Nanobody design against a flavodoxin-like domain-containing protein

The target was a flavodoxin-like domain-containing protein from Bacillota: MEHDINLNIHYTAPKEVWEKIDTVYLSMPYWAGDKNGPRWMGKDIDLWASVEPSGIQIAGTMPNDIWEGWYALLKKRLTEVLGYEIGEPEEGYDFKYFD

The starting nanobody, numbered sequentially along its chain, was: QWQLVESGGGLVQAGGSLRLSCTASGFTVSTKIMGWYRQTAGNEREWVAFILTNGNTLYADSVKGRFTISRDNAKNTVYLQMNSLKPEDTAVYYCATIVYTRGRRSLYWGQGTPVTVSS

Modelled complex:
Amino acid sequence: MEHDINLNIHYTAPKEVWEKIDTVYLSMPYWAGDKNGPRWMGKDIDLWASVEPSGIQIAGTMPNDIWEGWYALLKKRLTEVLGYEIGEPEEGYDFKYFD
Amino acid sequence: QWQLVESGGGLVQAGGSLRLSCTASGFTVSTKIMGWYRQTAGNEREWVAFILTNGNTLYADSVKGRFTISRDNAKNTVYLQMNSLKPEDTAVYYCATIVYTRGRRSLYWGQGTPVTVSS
């Protein structure tokens, strides 16, 4: 199953915010290292993250039954470290802008 | 020259406790994201916990509620308090910090301290 979503994290976020995001990336199951950007890999799993004007993109392939838990965990951990509710702008989650 | 030195590992009975220490030199632990990983024979290193520069913490689900990461800035030391230990917690425990080289993130490791939890 292919996935392609954007989260309400704006590319103008400062270095300190990106360092917090990195703790979440490295904490997630299937973390495969920095291979031209963050990568998560396993059997039938190949995800990457990208920084886009429309928000951080998470894209690639993952079985739906694994994705539901993995994606919920990603959003939960990002919310914990960033201090505001993380979700898709298309679902009504507003960006937080940092000076 | 950066150095991370783990200590406090050993043999403990199931249900027991250990406190691991990681003393850093060459940098200040409060300015870095610090963490613990563990490795069992034949497996990749597994993330256990992070402490962020603002003091927030993250834990793997398998250790949440039993392990606590903390730091003492005066001693430039990070701790992992491990309670209610189980045989599956047996591993070599590594202190780590995230490093950035030409914009690529990777991990800088200590030497490791072995922990054995007997049933």

All structures were computed, so every effect on binding is a prediction rather than a measurement.

The first candidate made the swaps N54G+I98P+Y100F in the nanobody. Asn54 had grazed target Lys20, Ile98 had rested on target Thr23 and Leu26, and Tyr100 had hydrogen-bonded to target Asp22. Predicted affinity stood far below that of the incumbent, the starting design. No reliable complex emerged. Phenylalanine lacks tyrosine's hydroxyl and proline may have distorted CDR3, so either could have contributed.

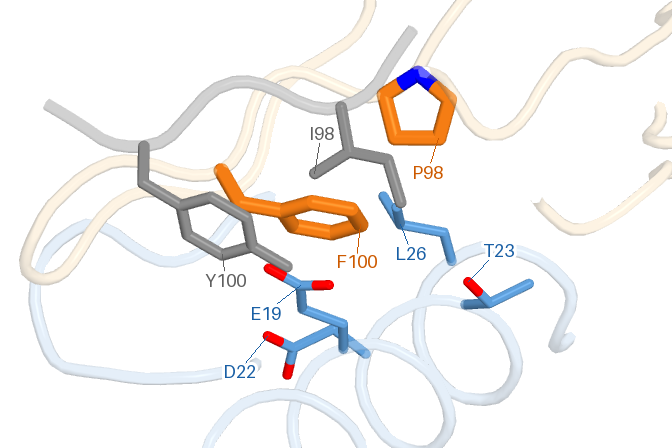
Y100F and I98P near target Glu19, Asp22, Thr23 and Leu26, with old side chains gray, new ones orange and target residues blue. Here and below, any dashes link polar atoms that lie close in one sampled model; the discussion ignores those that don't recur across predictions.

L52F+Y100H replaced Tyr100 again, along with Leu52 of CDR2, which lay against target Lys20, Thr23 and Val81. If tested, it should come out far behind the incumbent. Its placement on the target was uncertain, though histidine may have been too short to reach target Asp22.

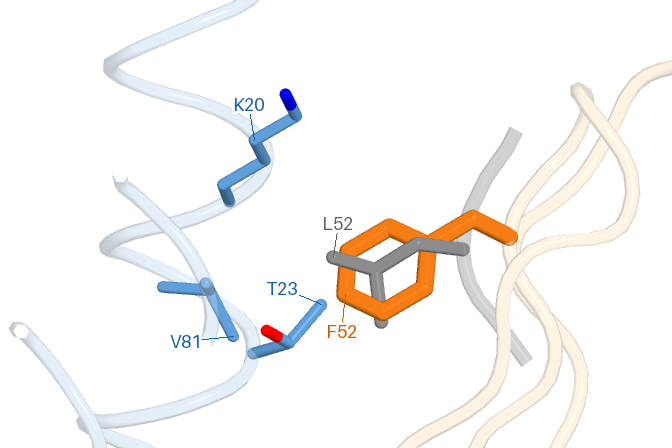
L52F beside target Lys20, Thr23 and Val81.

I33T+F50R changed Ile33 of CDR1, which touched target Glu19 and Thr23, and Phe50 of CDR2, which covered target Thr23 and Leu26. Carrying both, the nanobody was predicted to bind far more weakly than the incumbent. It found no convincing fit, perhaps because arginine brought charge onto a largely nonpolar patch.

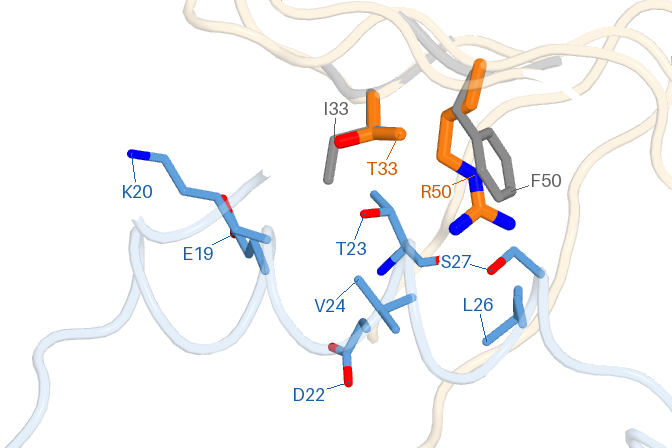
F50R and I33T laid onto the incumbent's pose, near target Glu19, Thr23, Leu26 and Ser27.

L52I+L107F altered the leucine on target Lys20, Thr23 and Val81, and a CDR3 leucine on target Leu26. Modelled affinity fell below the incumbent's. Ile52 lost target Thr23 and Phe107 only brushed Leu26, suggesting that shape mattered as well as hydrophobicity.

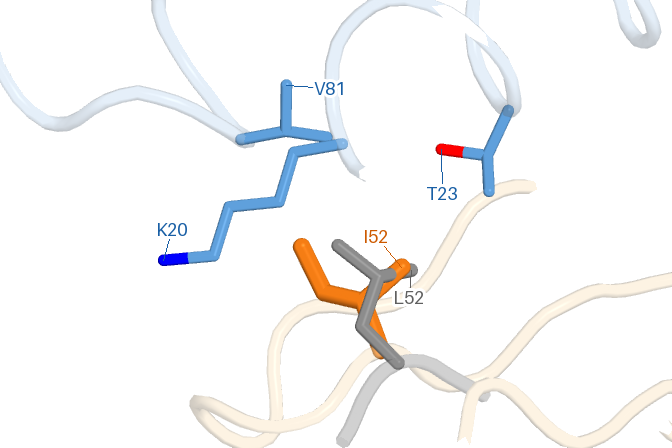
L52I with target Lys20, Thr23 and Val81.

F50L+L52I changed two CDR2 residues that met over target Thr23 and extended to Leu26, Lys20 and Val81. In a test, it would be expected to trail the incumbent badly. Leu50 kept target Thr23 but missed Leu26, and Ile52 scarcely reached Val81. Thinner packing probably outweighed a new contact between binder Ile98 and target Asp22.

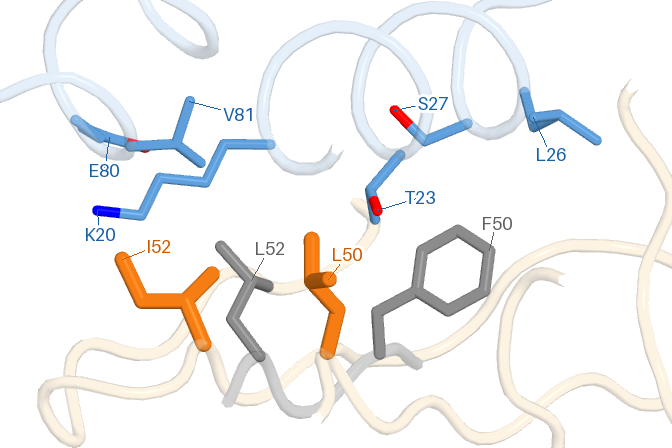
L52I and F50L near target Lys20, Thr23, Leu26 and Val81.

I33S+F50H replaced the side chains covering target Glu19, Thr23 and Leu26. This nanobody was predicted to be a much weaker binder than the incumbent. No dependable arrangement was found; the smaller, more polar pair presumably covered the helix poorly.

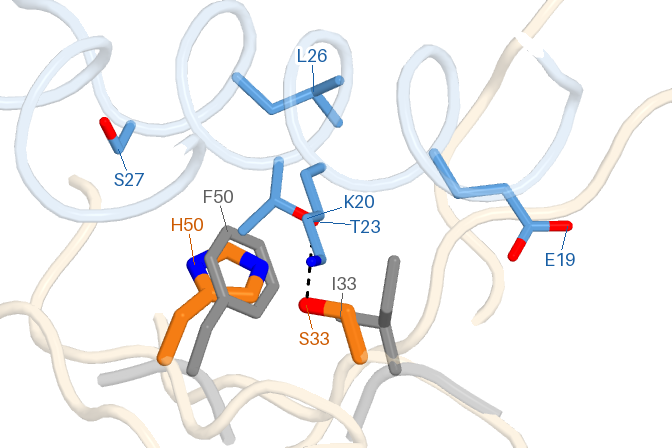
I33S and F50H near target Glu19, Thr23 and Leu26.

L52Q+Y59Q put glutamines in place of Leu52, on target Lys20, Thr23 and Val81, and Tyr59, which skimmed target Arg77. Computed affinity stood below the incumbent's. Gln52 kept target Lys20 and hydrogen-bonded to Thr23 but left Val81, Gln59 had no stable partner, and binder Ile98 slipped off Thr23. The new bond apparently did not repay the lost packing.

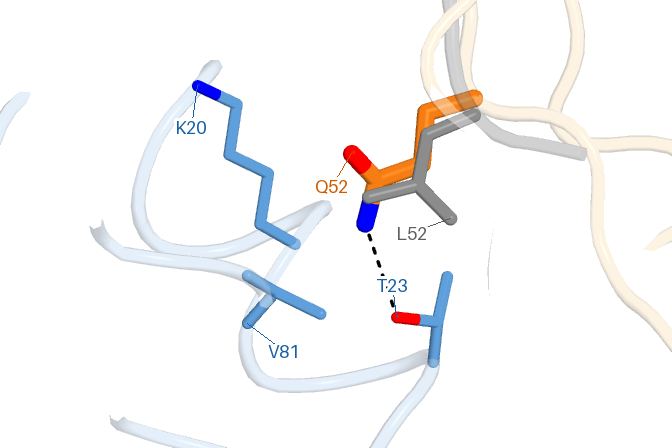
L52Q beside target Lys20, Thr23 and Val81.

Y100H+R104N changed the CDR3 tyrosine bonded to target Asp22 and an arginine lying against target Asp34. Put to the test, it should finish far behind the incumbent. The complex could not be modelled with confidence. Losing both the hydroxyl and a positive charge may have been costly beside these acidic residues.

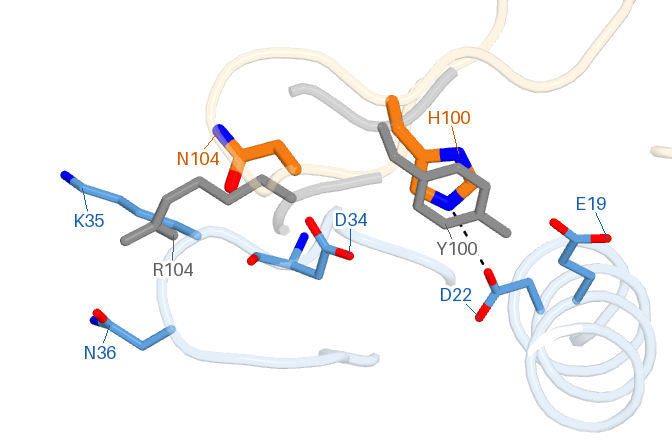
R104N and Y100H near target Glu19, Asp22, Asp34 and Lys35.

L52T+R104H shortened the leucine spanning target Lys20, Thr23 and Val81 and replaced the arginine on target Asp34. With these swaps, predicted binding was weaker than the incumbent's. His104 hydrogen-bonded to target Asp34, and binder Leu58 and Ile98 gained target Val24 and Asp22, respectively. Thr52, however, held only Lys20, which was the likelier source of the loss.

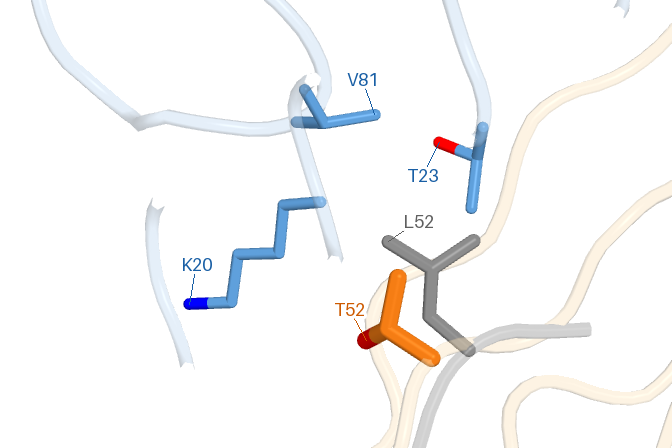
L52T with target Lys20, Thr23 and Val81.

Y59R+I98V replaced the tyrosine just touching target Arg77 and trimmed the isoleucine on target Thr23 and Leu26. Predicted affinity was below the incumbent's. Val98 retained only Leu26, and Arg59 made no lasting contact. Shorter reach, or a positive charge near target Arg77, could have been responsible.

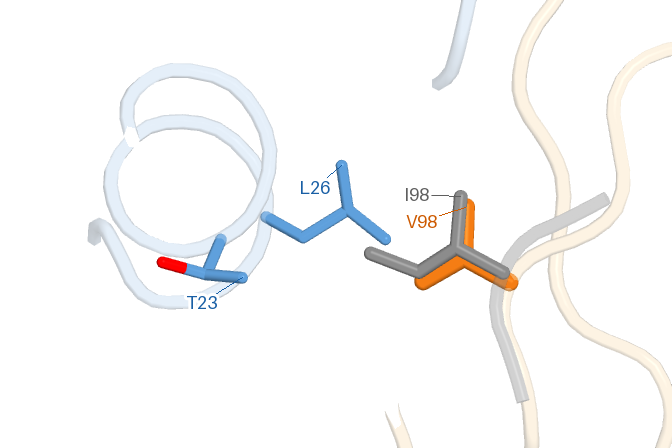
I98V beside target Thr23 and Leu26.

G103R+L107Y enlarged Gly103, which grazed target Asp34, and Leu107, which sat on target Leu26. If tested, it should fall far short of the incumbent. No trustworthy binding mode appeared, possibly because CDR3 needed the flexible glycine or had no room for tyrosine.

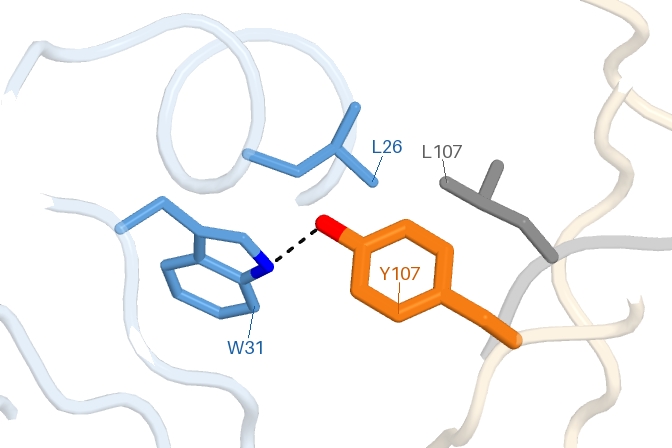
L107Y near target Leu26 and Trp31.

L52T+N54W+L107Y changed the leucine on target Lys20, Thr23 and Val81, the asparagine beside Lys20, and the leucine on target Leu26. Carrying all three, the nanobody was expected to bind far more weakly than the incumbent. Its position was unresolved, leaving the cause unclear, although Thr52 and Tyr107 had each appeared in an earlier losing candidate.

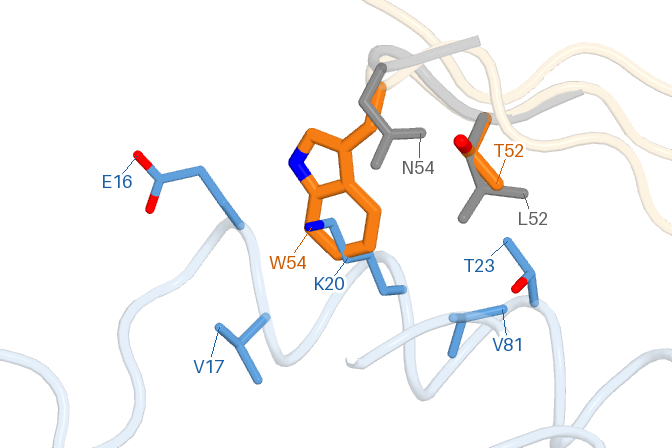
L52T and N54W laid onto the incumbent's pose, near target Lys20, Thr23 and Val81.

I33V+N56T trimmed Ile33, on target Glu19 and Thr23, and replaced Asn56 of CDR2, which had no regular partner. Predicted affinity stood above the incumbent's, and both swaps were carried forward. Val33 kept only Thr23, while Thr56 brushed target Glu80 and Val81. Hydrogen bonds involving backbone atoms now linked binder Tyr59 to target Arg77 and binder Arg104 to target Asp34. The nanobody may have settled more snugly, but neither swap could be credited alone.

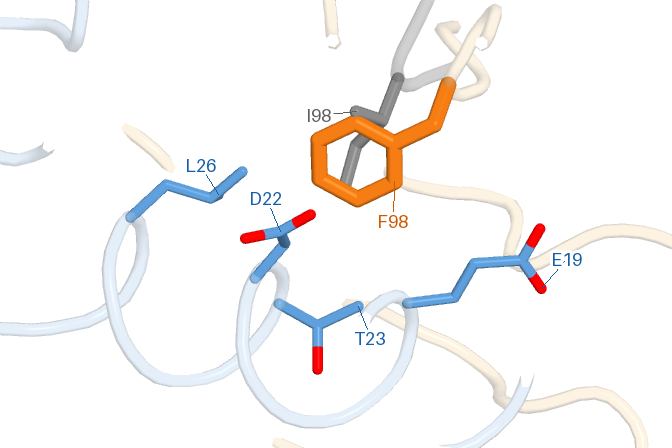
I98F, from the candidate tried just before I33V+N56T, near target Glu19, Asp22, Thr23 and Leu26.

Just before I33V+N56T, while the starting design was still the incumbent, F50Q+I98F had replaced two residues that each lay on target Thr23 and Leu26. If tested, it should come out far behind that design. It gave no reliable complex, perhaps through lost aromatic packing at position 50 or crowding at 98. It was discarded, and later candidates built on I33V+N56T.

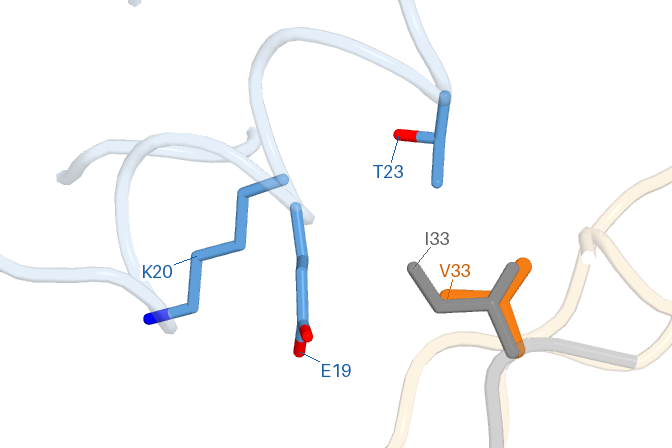
I33V beside target Glu19, Lys20 and Thr23.

V33T+L52F+N54D changed Val33 on target Thr23, Leu52 on target Lys20, Thr23 and Val81, and Asn54 at the edge of Lys20. The nanobody was predicted to be far weaker than the incumbent. Phe52 kept leucine's partners, Asp54 formed a salt bridge with target Lys20, and binder Leu58 and Lys64 gained contacts around target Glu80. But Thr33 nearly lost Thr23, binder Phe50 and Tyr100 stopped packing against target Leu26 and Asp22, and the Tyr59 bond vanished. Polarity at 33 or bulk at 52 may have unsettled the interface.

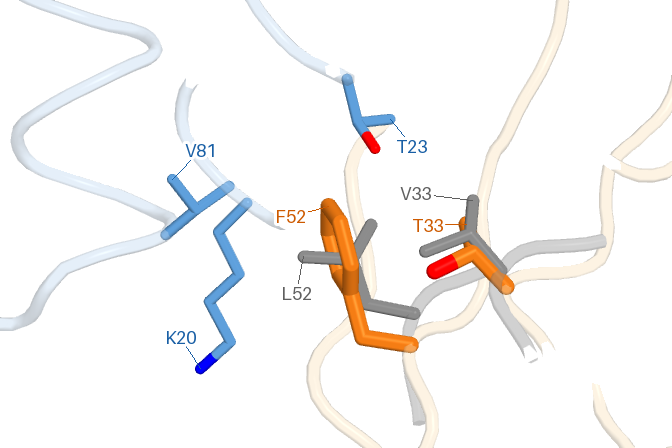
L52F and V33T near target Lys20, Thr23 and Val81.

L52H+N54D again replaced the leucine on target Lys20, Thr23 and Val81 and the asparagine grazing Lys20. Computed affinity rose above the incumbent's, and both swaps were kept. His52 preserved the packing and hydrogen-bonded to target Thr23, while Asp54 paired with the charge of Lys20. Binder Leu58 gained target Val24 and Arg77, and binder Arg105 packed against target Asp34, though Tyr59 lost its bond and Ile98 left Thr23. Adding polar bonds while keeping the packing at 52 probably helped.

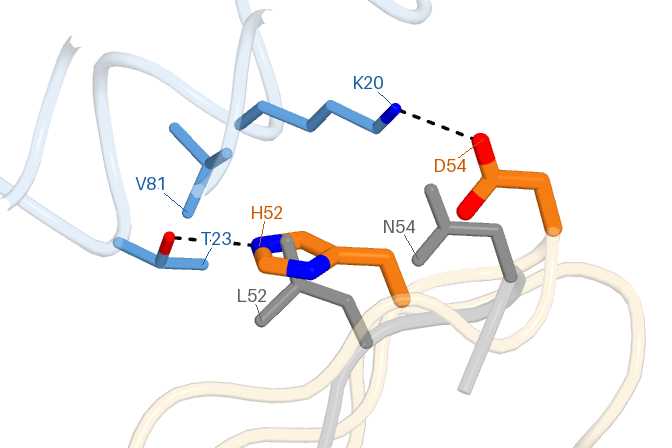
L52H and N54D with target Lys20, Thr23 and Val81.

I98L+R102D+R104G altered CDR3, where Ile98 touched target Leu26, Arg102 had no steady partner and Arg104 bonded to the backbone of target Asp34. If tested, it should come out ahead of the incumbent, which it replaced. Leu98 lightly touched target Glu19, Asp22, Thr23 and Leu26, Asp102 stayed free, Gly104 grazed Asp34, and binder Tyr100 gained packing against Glu19. These contacts did not clearly explain the gain.

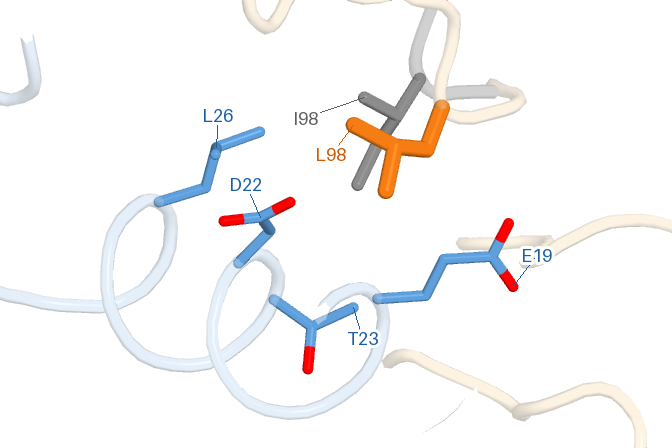
I98L near target Glu19, Asp22, Thr23 and Leu26.

V33I+H52L restored two starting residues in place of Val33, on target Thr23, and His52, bonded to that threonine. Carrying them, the nanobody was predicted to bind more weakly than the incumbent. Ile33 regained target Glu19, but Leu52 could not form the hydrogen bond and binder Leu58 lost target Val24 and Arg77, which likely cost more.

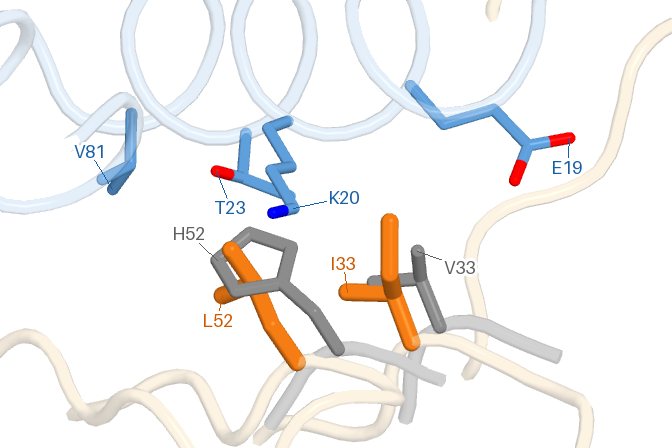
H52L and V33I near target Glu19, Lys20, Thr23 and Val81.

The best design carried I33V+L52H+N54D+N56T+I98L+R102D+R104G. Its interface was modelled with confidence, and its predicted binding was far better than at the start. Its sequence was: QWQLVESGGGLVQAGGSLRLSCTASGFTVSTKVMGWYRQTAGNEREWVAFIHTDGTTLYADSVKGRFTISRDNAKNTVYLQMNSLKPEDTAVYYCATLVYTDGGRSLYWGQGTPVTVSS

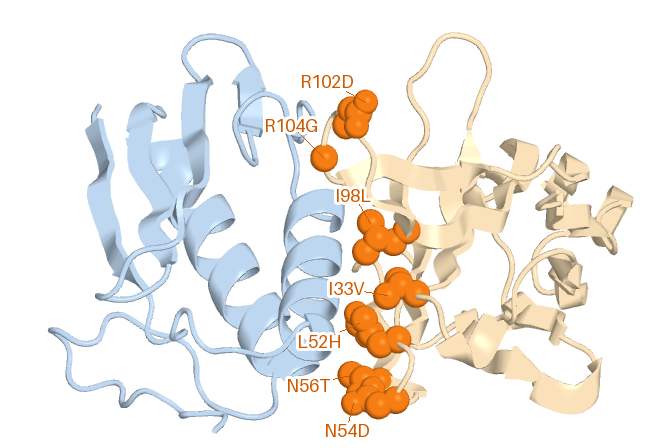
The final complex, with the target pale blue, the binder pale orange and side chains that differ from the start as orange spheres.

The predictions favored a binder with nonpolar cover over target Thr23 and Leu26, from a small Val33, an aromatic Phe50 and an aliphatic Leu107, flanked by binder Trp47 and Leu58 toward target Arg77. They preferred a residue at 52 that both packed and hydrogen-bonded, as histidine did, together with an acid at 54 facing target Lys20. Binder Tyr100 and Arg105 served the acidic side, the first hydrogen-bonding to target Asp22 and the second, never varied, forming salt bridges with Asp22 and Asp34. The predictions disfavored candidates that replaced Phe50 or Tyr100, made position 33 polar, put isoleucine, threonine, glutamine or phenylalanine at 52, or placed an aromatic ring at 107. Because swaps always came in groups, each of these preferences remained an inference.